# Side-chain changes in a minibinder against a NUDIX hydrolase

The binder covers a surface of its target, a NUDIX hydrolase, made largely of loops, with aromatic rings and prolines among charged side chains. Strands and helices complete the site.

Target sequence: MSPPRTPLLTADCVIVSPARGVLMVRRKFPPFKGALALPGGFVEVGETVEQAARRELEEETGIKATDLKLVGVYSDPNRDPRWHTCTVAFLANVPDEAEAAAGDDAEAVAWIKNFDGIELAFDHRKILTDALNLIR

Starting binder, a 64-residue helical minibinder: MTEREKKKFKILMEAAKKYVPEKTEEVLEGLAEVTLFVVKKGSKKGTTDIDELFREVIKIWYRN

Structure prediction before any mutation:
Amino acid sequence: MSPPRTPLLTADCVIVSPARGVLMVRRKFPPFKGALALPGGFVEVGETVEQAARRELEEETGIKATDLKLVGVYSDPNRDPRWHTCTVAFLANVPDEAEAAAGDDAEAVAWIKNFDGIELAFDHRKILTDALNLIR
Amino acid sequence: MTEREKKKFKILMEAAKKYVPEKTEEVLEGLAEVTLFVVKKGSKKGTTDIDELFREVIKIWYRN
């Protein structure tokens, strides 16, 4: 008997620098092409959600986070138009000296302080708002 | 996009609609754009290995 099909599991990070704001990545392809997204990706078999969050963050931005704080679980069936996904979101603070690597694309990464009028992908504005409320 | 790339994009959109017709147009466009990007990259390297191209498409498509 095969196990039942379940939503795909992902992990995302809200990374905050006191002087620079929140670390975002720019989406290169639809859906949400050109919108900003939180660093993150799929949890692989054999790793914890925290391990996936750290791995994806480092792969996409070069940032190594040491202390992840749980923000919440976001599981709206329609949050990602590609797949039924469930994501576990984390918050971490990094010093202002931490350097984000652009990888192969210099426009892929940005520190953002003001999100007014900026399109965020998926449900990432809700995640961001929740995470920032934990700091306040 | 060149005219040649626009023609290829149309072909990829029709293929995507055939194989995953339940997805929205935006999602189909995303799959087509990623596929075109990977094929263009592979062509510049002289790669015709379909399995390698497919793995690259999947890798990019599953990114956040």
């Amino acid at each position: 008997m095969s196990p039942p099909r379940t939503p795909l599991l992902t992990a995302d990070c809200v990374i905050v620098s006191p002087a620079r704001g929140v670390l975002m990545v720019r989406r290169k392809f639809p859906p949400f092409k050109g919108a900003l997204a939180l660093p993150g990706g799929f949890v692989e078999v054999g790793e914890t959600v925290e391990q996936a969050a750290r791995r994806e963050l480092e792969e996409e931005t070069g940032i190594k986070a040491t202390d992840l704080k749980l923000v919440g679980v976001y599981s709206d069936p329609n949050r990602d138009p590609r797949w039924h996904t469930c994501t576990v979101a984390f918050l971490a603070n990094v010093p202002d000296e931490a350097e984000a690597a652009a990888g192969d694309d210099a426009e892929a990464v940005a520190w953002i302080k003001n999100f007014d009028g900026i399109e965020l992908a998926f449900d990432h504005r809700k995640i961001l708002t929740d995470a920032l409320n934990l700091i306040r | 996009m060149t005219e040649r790339e626009k023609k290829k994009f149309k072909i990829l959109m029709e293929a995507a609609k055939k194989y995953v017709p339940e997805k929205t147009e935006e999602v189909l466009e995303g799959l087509a754009e990623v596929t075109l990007f990977v094929v263009k990259k592979g062509s510049k390297k002289g790669t015709t290995d379909i399995d390698e191209l497919f793995r690259e498409v999947i890798k990019i498509w599953y990114r956040n």

All structures and outcomes here are computed predictions, not measurements. Each variant makes one change to the working design, the best so far.

## I58M

Q: Relative to the start, is the I58M variant predicted to bind more tightly or more loosely?

A: More tightly. In binder helix 3, Ile58 has no steady target contact, while methionine grazes target Phe42. Binder Lys59 gains a salt bridge to target Glu59, and other contacts come and go, so the benefit may be indirect. I58M joins the working design.

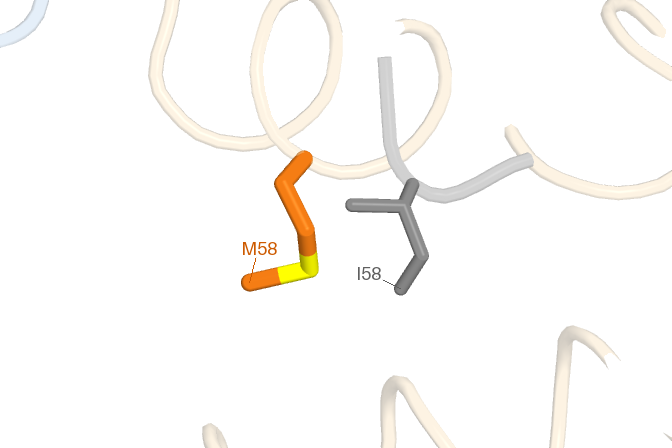
I58M, with no target residue near enough to draw; close-ups show the old side chain gray, the new one orange and target residues blue. Each close-up shows one of several predicted models, with close polar atoms joined by dashes; a bond that most other predictions lack is treated as absent in the text.

## E33M

Q: Would E33M make the binder better?

A: Probably not; it looks worse. Binder Glu33, in helix 2, rests against target Phe29 and Pro30 and forms a salt bridge with target Lys33. Methionine keeps the packing but lacks the charge, which likely explains the loss.

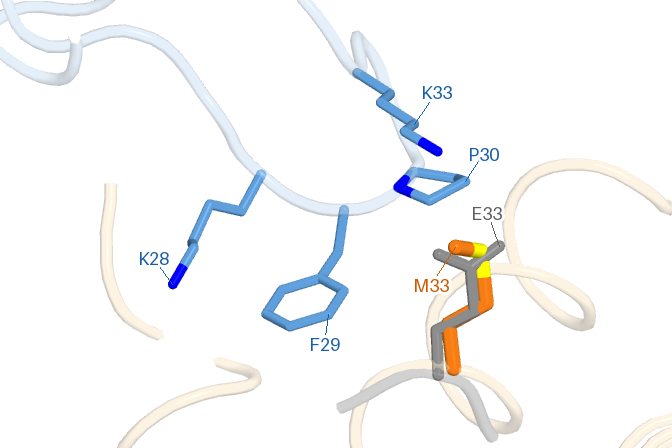
E33M with target Lys28, Phe29, Pro30 and Lys33.

## G30E

Q: G30E would impair recognition of the target. True?

A: True, and severely, the prediction says. Binder Gly30, in helix 2, just brushes target Pro30. The variant cannot be placed reliably on the target, so its contacts are unknown. There may be too little room for glutamate.

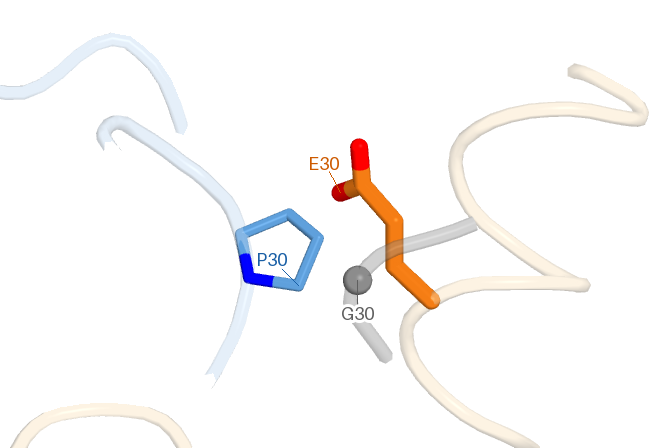
G30E with target Pro30.

## N64K

Q: Would N64K be expected to raise or lower binding?

A: Neither; binding likely stays about the same. The binder's last residue, Asn64, hydrogen-bonds to the backbone of target Leu38 and Gly40. Lysine instead forms a salt bridge with target Asp12 and hydrogen bonds with target Arg27 and His124. The pose shifts and helix 2 loses some packing, perhaps cancelling those gains.

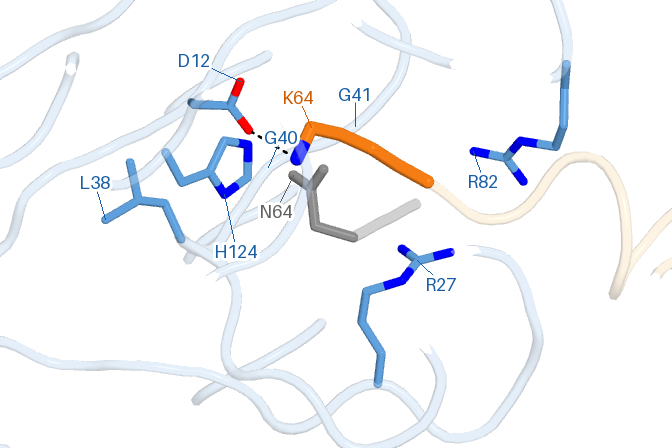
N64K with target Asp12, Arg27, Leu38, Gly40 and His124 among the residues drawn.

## K18Y

Q: Is the K18Y variant predicted to be a stronger binder?

A: No, a weaker one. Neither lysine nor tyrosine at this helix 1 position keeps in touch with the target, and the contacts do not explain the result.

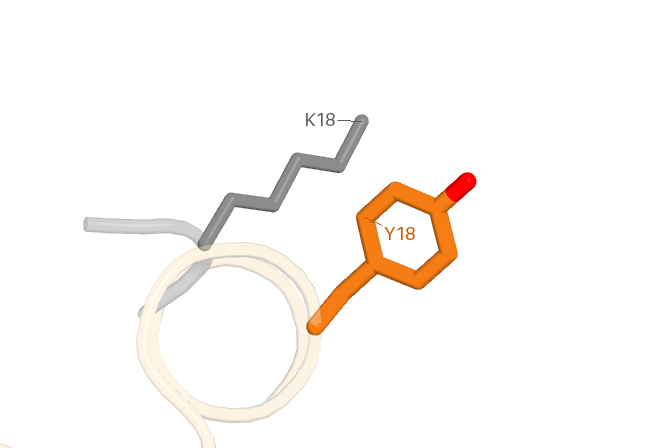
K18Y, with the old binder laid onto the new pose and no target residue near enough to draw.

## V34F

Q: Does V34F cost any predicted binding?

A: Yes, some is lost. Binder Val34, in helix 2, lies against target Phe29. Phenylalanine does too, but the pose shifts, parting binder Glu33 from target Pro30 and binder Lys59 from target Glu59. The larger ring seems to fit only by moving the binder.

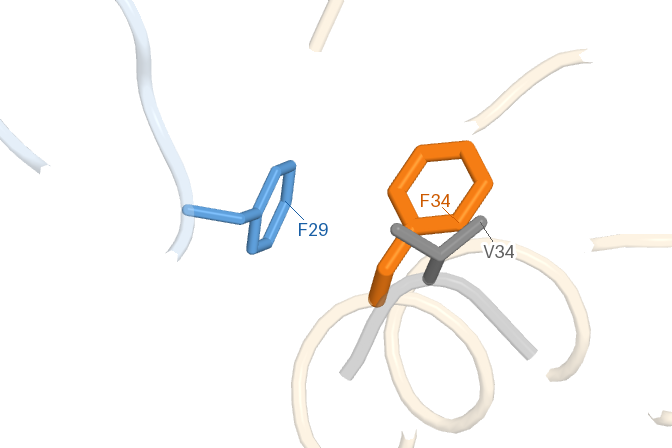
V34F with target Phe29.

## Y62H

Q: Is the Y62H variant modelled as tighter or looser than the working design?

A: Neither; predicted affinity is similar. Binder Tyr62, in helix 3, contacts target Leu8, Arg82 and Trp83. The smaller histidine keeps Trp83 and trades the others for target Phe42, apparently an even exchange.

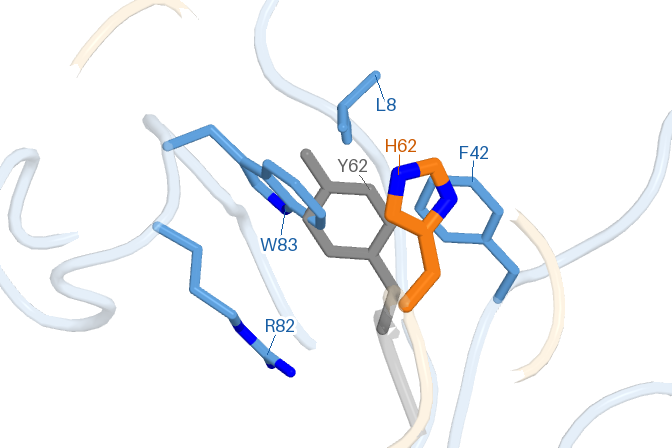
Y62H with target Leu8, Phe42, Arg82 and Trp83.

## G30V

Q: Would G30V improve the binder?

A: Probably not; it looks worse. Valine meets target Pro30 more fully than glycine does, but binder Glu26, Val27 and Glu33 lose their packing against target Pro31, Pro81 and Pro30, respectively. Together with G30E, this suggests that glycine lets helix 2 lie close to the target.

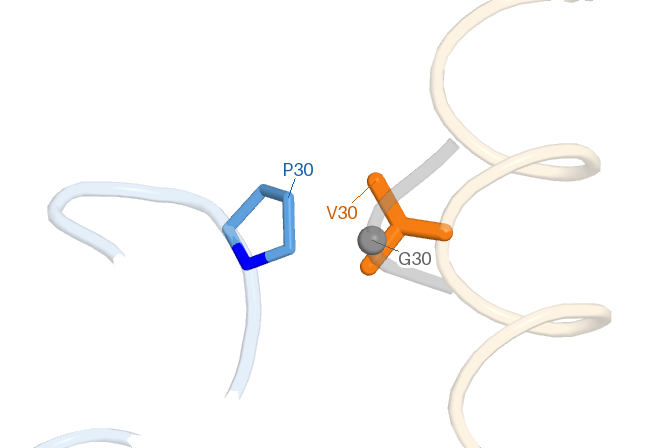
G30V with target Pro30.

## Y62W

Q: Y62W would impair recognition of the target. True?

A: Not true; predicted recognition stays steady. Tryptophan keeps tyrosine's contacts with target Leu8, Arg82 and Trp83 and adds target Phe42. More aromatic surface here seems to earn nothing.

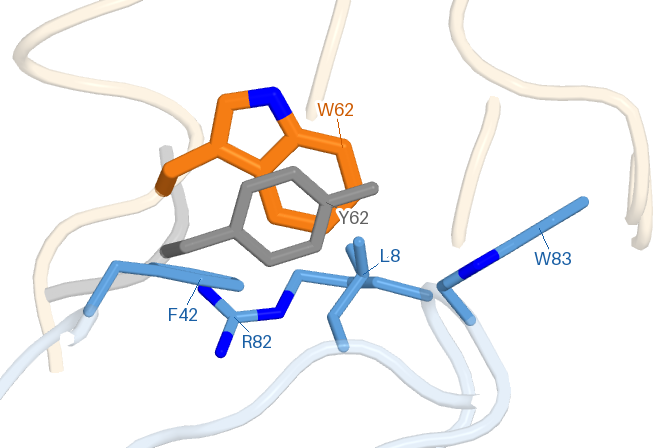
Y62W with target Leu8, Phe42, Arg82 and Trp83.

## E33F

Q: Would E33F be expected to raise or lower binding?

A: Lower it, most likely. Phenylalanine sits against target Phe29 and Pro30, as glutamate does, but cannot form the salt bridge with target Lys33. As with methionine, a hydrophobic side chain appears to be a poor substitute for the charge.

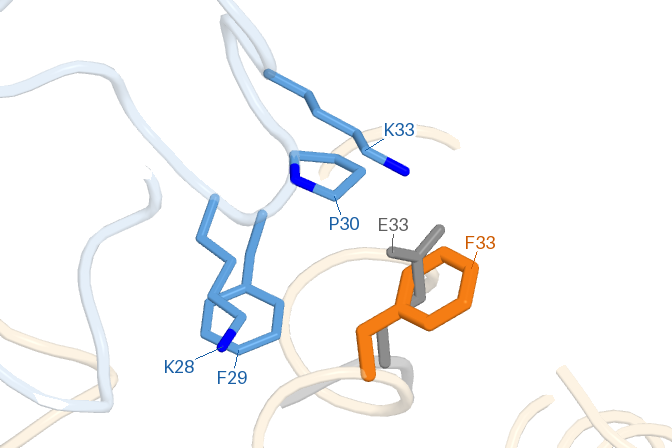
E33F with target Lys28, Phe29, Pro30 and Lys33.

## K41Q

Q: Is the K41Q variant a stronger binder?

A: No, it is predicted to bind about as well. Binder Lys41, in helix 2, forms a salt bridge with target Asp104, whereas glutamine makes no lasting contact. This bridge seems to contribute little.

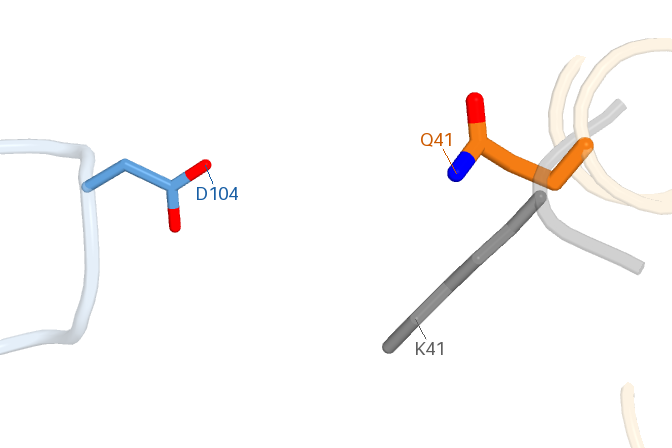
K41Q with target Asp104.

## W61R

Q: Does W61R cost anything in binding?

A: Yes, the predicted loss is large. Binder Trp61, in helix 3, packs against target Pro31 and Arg82, and its backbone hydrogen-bonds to the latter. With arginine, no dependable pose emerges. The broad indole ring probably anchors two target loops in a way that a flexible, charged side chain cannot.

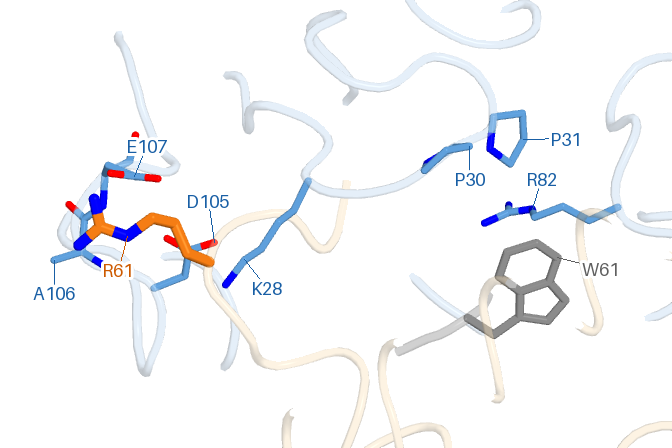
W61R laid onto the earlier design's pose, with target residues including Pro30, Pro31, Arg82 and Asp105.

## K59R

Q: Is the K59R variant predicted to be tighter or looser?

A: Neither; it roughly matches the working design. Binder Lys59, in helix 3, touches target Phe42 and pairs with target Glu59, but lies near the like charge of target Arg55. Arginine only skims target Glu59 and Asp105, while binder Arg63 gains a salt bridge to that aspartate. Losses and gains may balance.

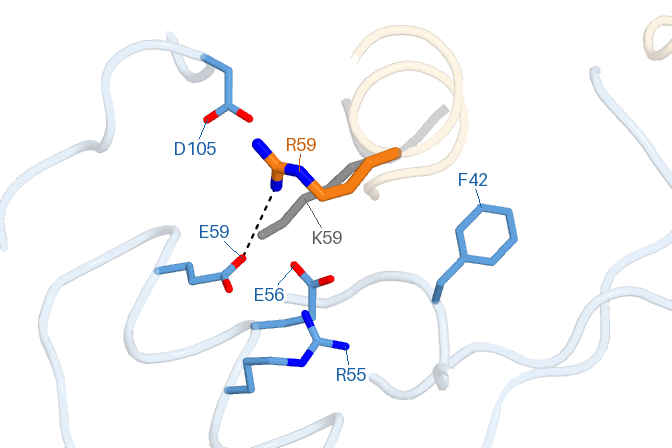
K59R with target Phe42, Arg55, Glu56, Glu59 and Asp105.

## K41E

Q: Would K41E make the binder better?

A: Probably not; it looks unchanged. Reversing the charge removes the salt bridge to target Asp104 and leaves no steady contact. Like K41Q, this suggests that the pairing is dispensable.

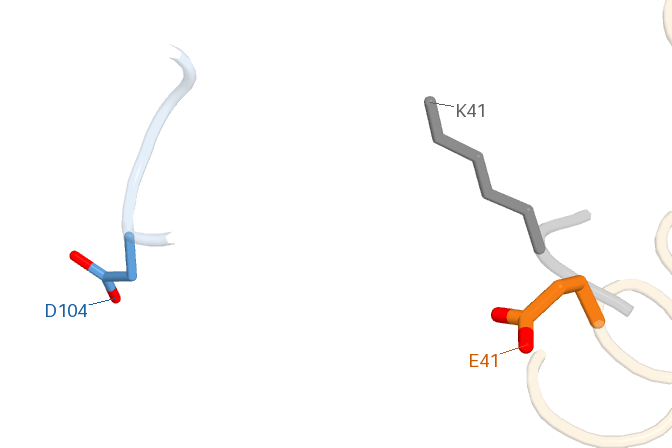
K41E with target Asp104.

## Y62G

Q: Y62G would impair recognition of the target. True?

A: Not true; recognition is predicted to improve. Tyrosine's packing gives way to faint contacts with target Gly41, Phe42, Arg82 and Trp83. Meanwhile binder Val27, Glu29 and Met58 settle against target Arg82, Pro30 and Trp83, respectively. Swapping rings makes little difference here, but removing the ring may let other residues seat better. Y62G joins I58M in the working design.

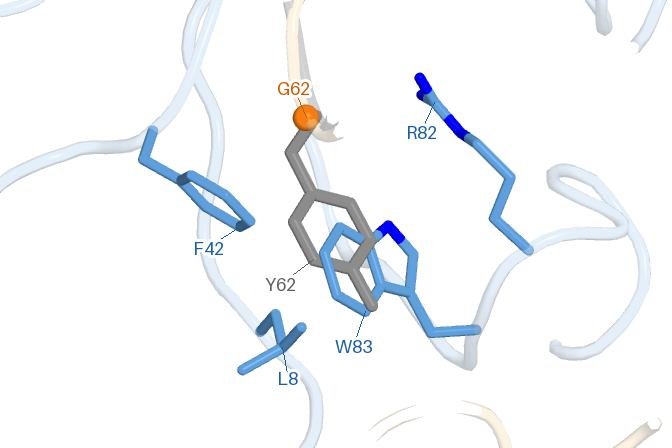
Y62G with target Leu8, Phe42, Arg82 and Trp83.

## V27I

Q: Would V27I be expected to raise or lower binding?

A: Lower it, most likely. Binder Val27, in helix 2, contacts target Pro81 and Arg82. Isoleucine also reaches target Pro31, but binder Trp61 loses that proline, and binder Pro21 and Met58 lose target Trp83. One extra carbon may crowd a snug junction.

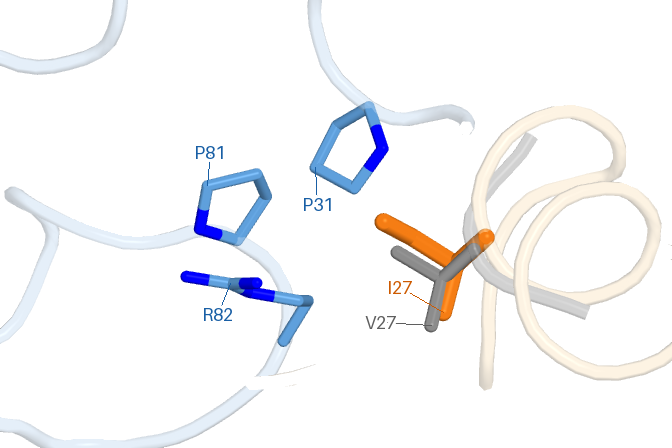
V27I with target Pro31, Pro81 and Arg82.

## E33D

Q: Is the E33D variant predicted to be a stronger binder?

A: No, a far weaker one. Aspartate keeps glutamate's charge and its contact with target Phe29, but loses target Pro30 and the salt bridge to target Lys33. Some packing on target Pro31 and Trp83 goes too. Aspartate is one carbon shorter, so this position seems to need reach as well as charge.

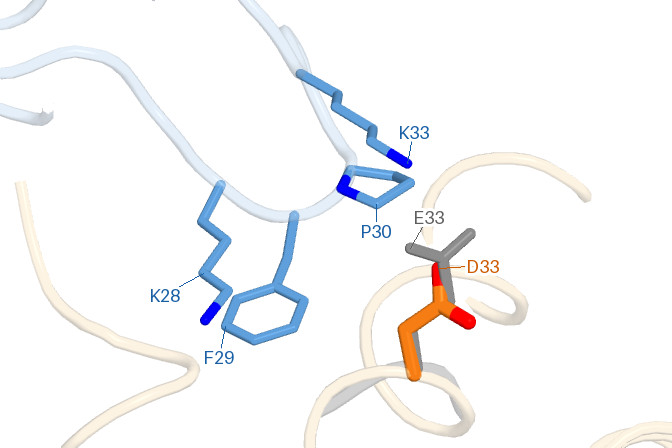
E33D with target Lys28, Phe29, Pro30 and Lys33.

## R63Y

Q: Does R63Y cost any predicted binding?

A: Yes, a great deal. Arg63, in the binder's tail, forms salt bridges with Glu56, Glu59 and Glu60 on a target helix. Tyrosine still meets these residues, through packing or a hydrogen bond, but is neutral. The acidic cluster probably needs a positive partner.

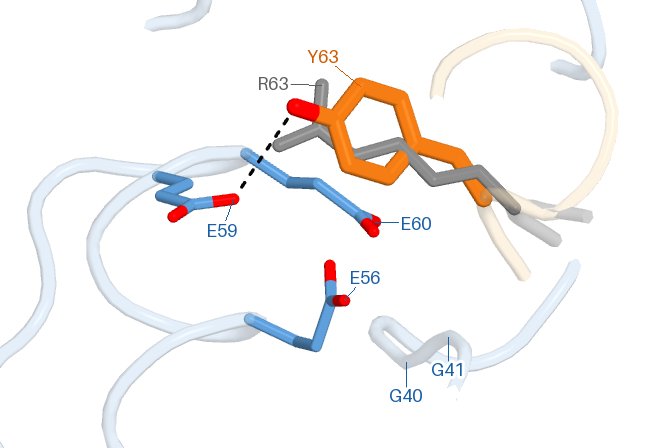
R63Y with target Gly40, Gly41, Glu56, Glu59 and Glu60.

## P21K

Q: Is the P21K variant predicted to bind more tightly or more loosely?

A: More tightly. Binder Pro21, in the loop after helix 1, contacts only target Trp83. Lysine hydrogen-bonds to the backbone of target Pro77 and Asp80 and lies along target Pro81, Trp83 and His84. Backbone-to-backbone hydrogen bonds also link binder Lys21 to target Arg82 and binder Glu22 to target Pro81. Lysine's long reach and a backbone freed from proline's ring may both help. P21K is kept.

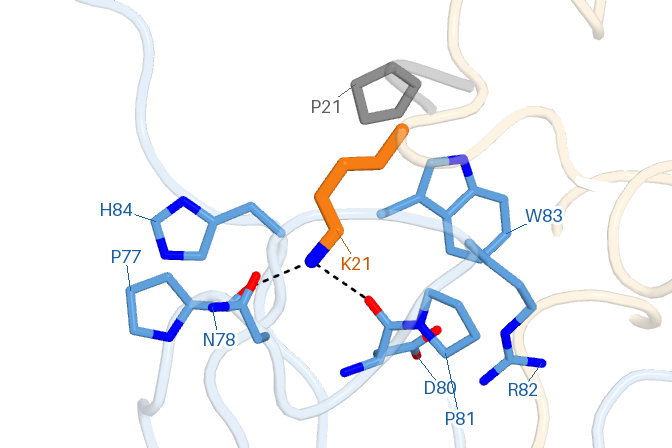
P21K with target Pro77, Asn78, Asp80, Pro81, Arg82, Trp83 and His84.

## I58M+Y62G+P21K

The best design overall carries I58M+Y62G+P21K. It is predicted to bind far better than the start, and its interface is modelled with confidence.

Final sequence: MTEREKKKFKILMEAAKKYVKEKTEEVLEGLAEVTLFVVKKGSKKGTTDIDELFREVMKIWGRN

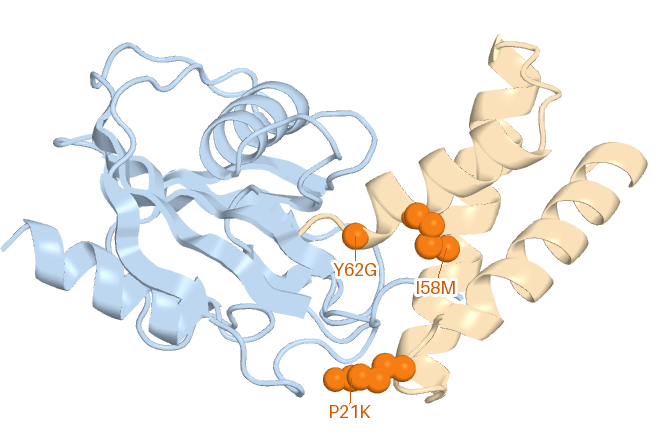
The final complex, with the target pale blue, the binder pale orange and side chains that differ from the start as orange spheres.

## What this target wants from a binder

The predictions favor three binder anchors. Glu33 offers a negative charge with enough reach for target Lys33, Trp61 sets a broad ring against target Pro31 and Arg82, and Arg63 brings a positive charge to target Glu56, Glu59 and Glu60. They also favor binder Lys21, which hydrogen-bonds along the backbone of a target loop, and binder Met58, which ends up against target Trp83.

Around these, small binder residues fare best: glycine at 30 and 62, and valine at 27 and 34. Binder positions 41, 59 and 64 tolerate the changes tried, with no predicted gain. The predictions argue against adding bulk at binder positions 27, 30 or 34, shortening or neutralizing its Glu33, and giving up its Trp61 ring or Arg63 charge.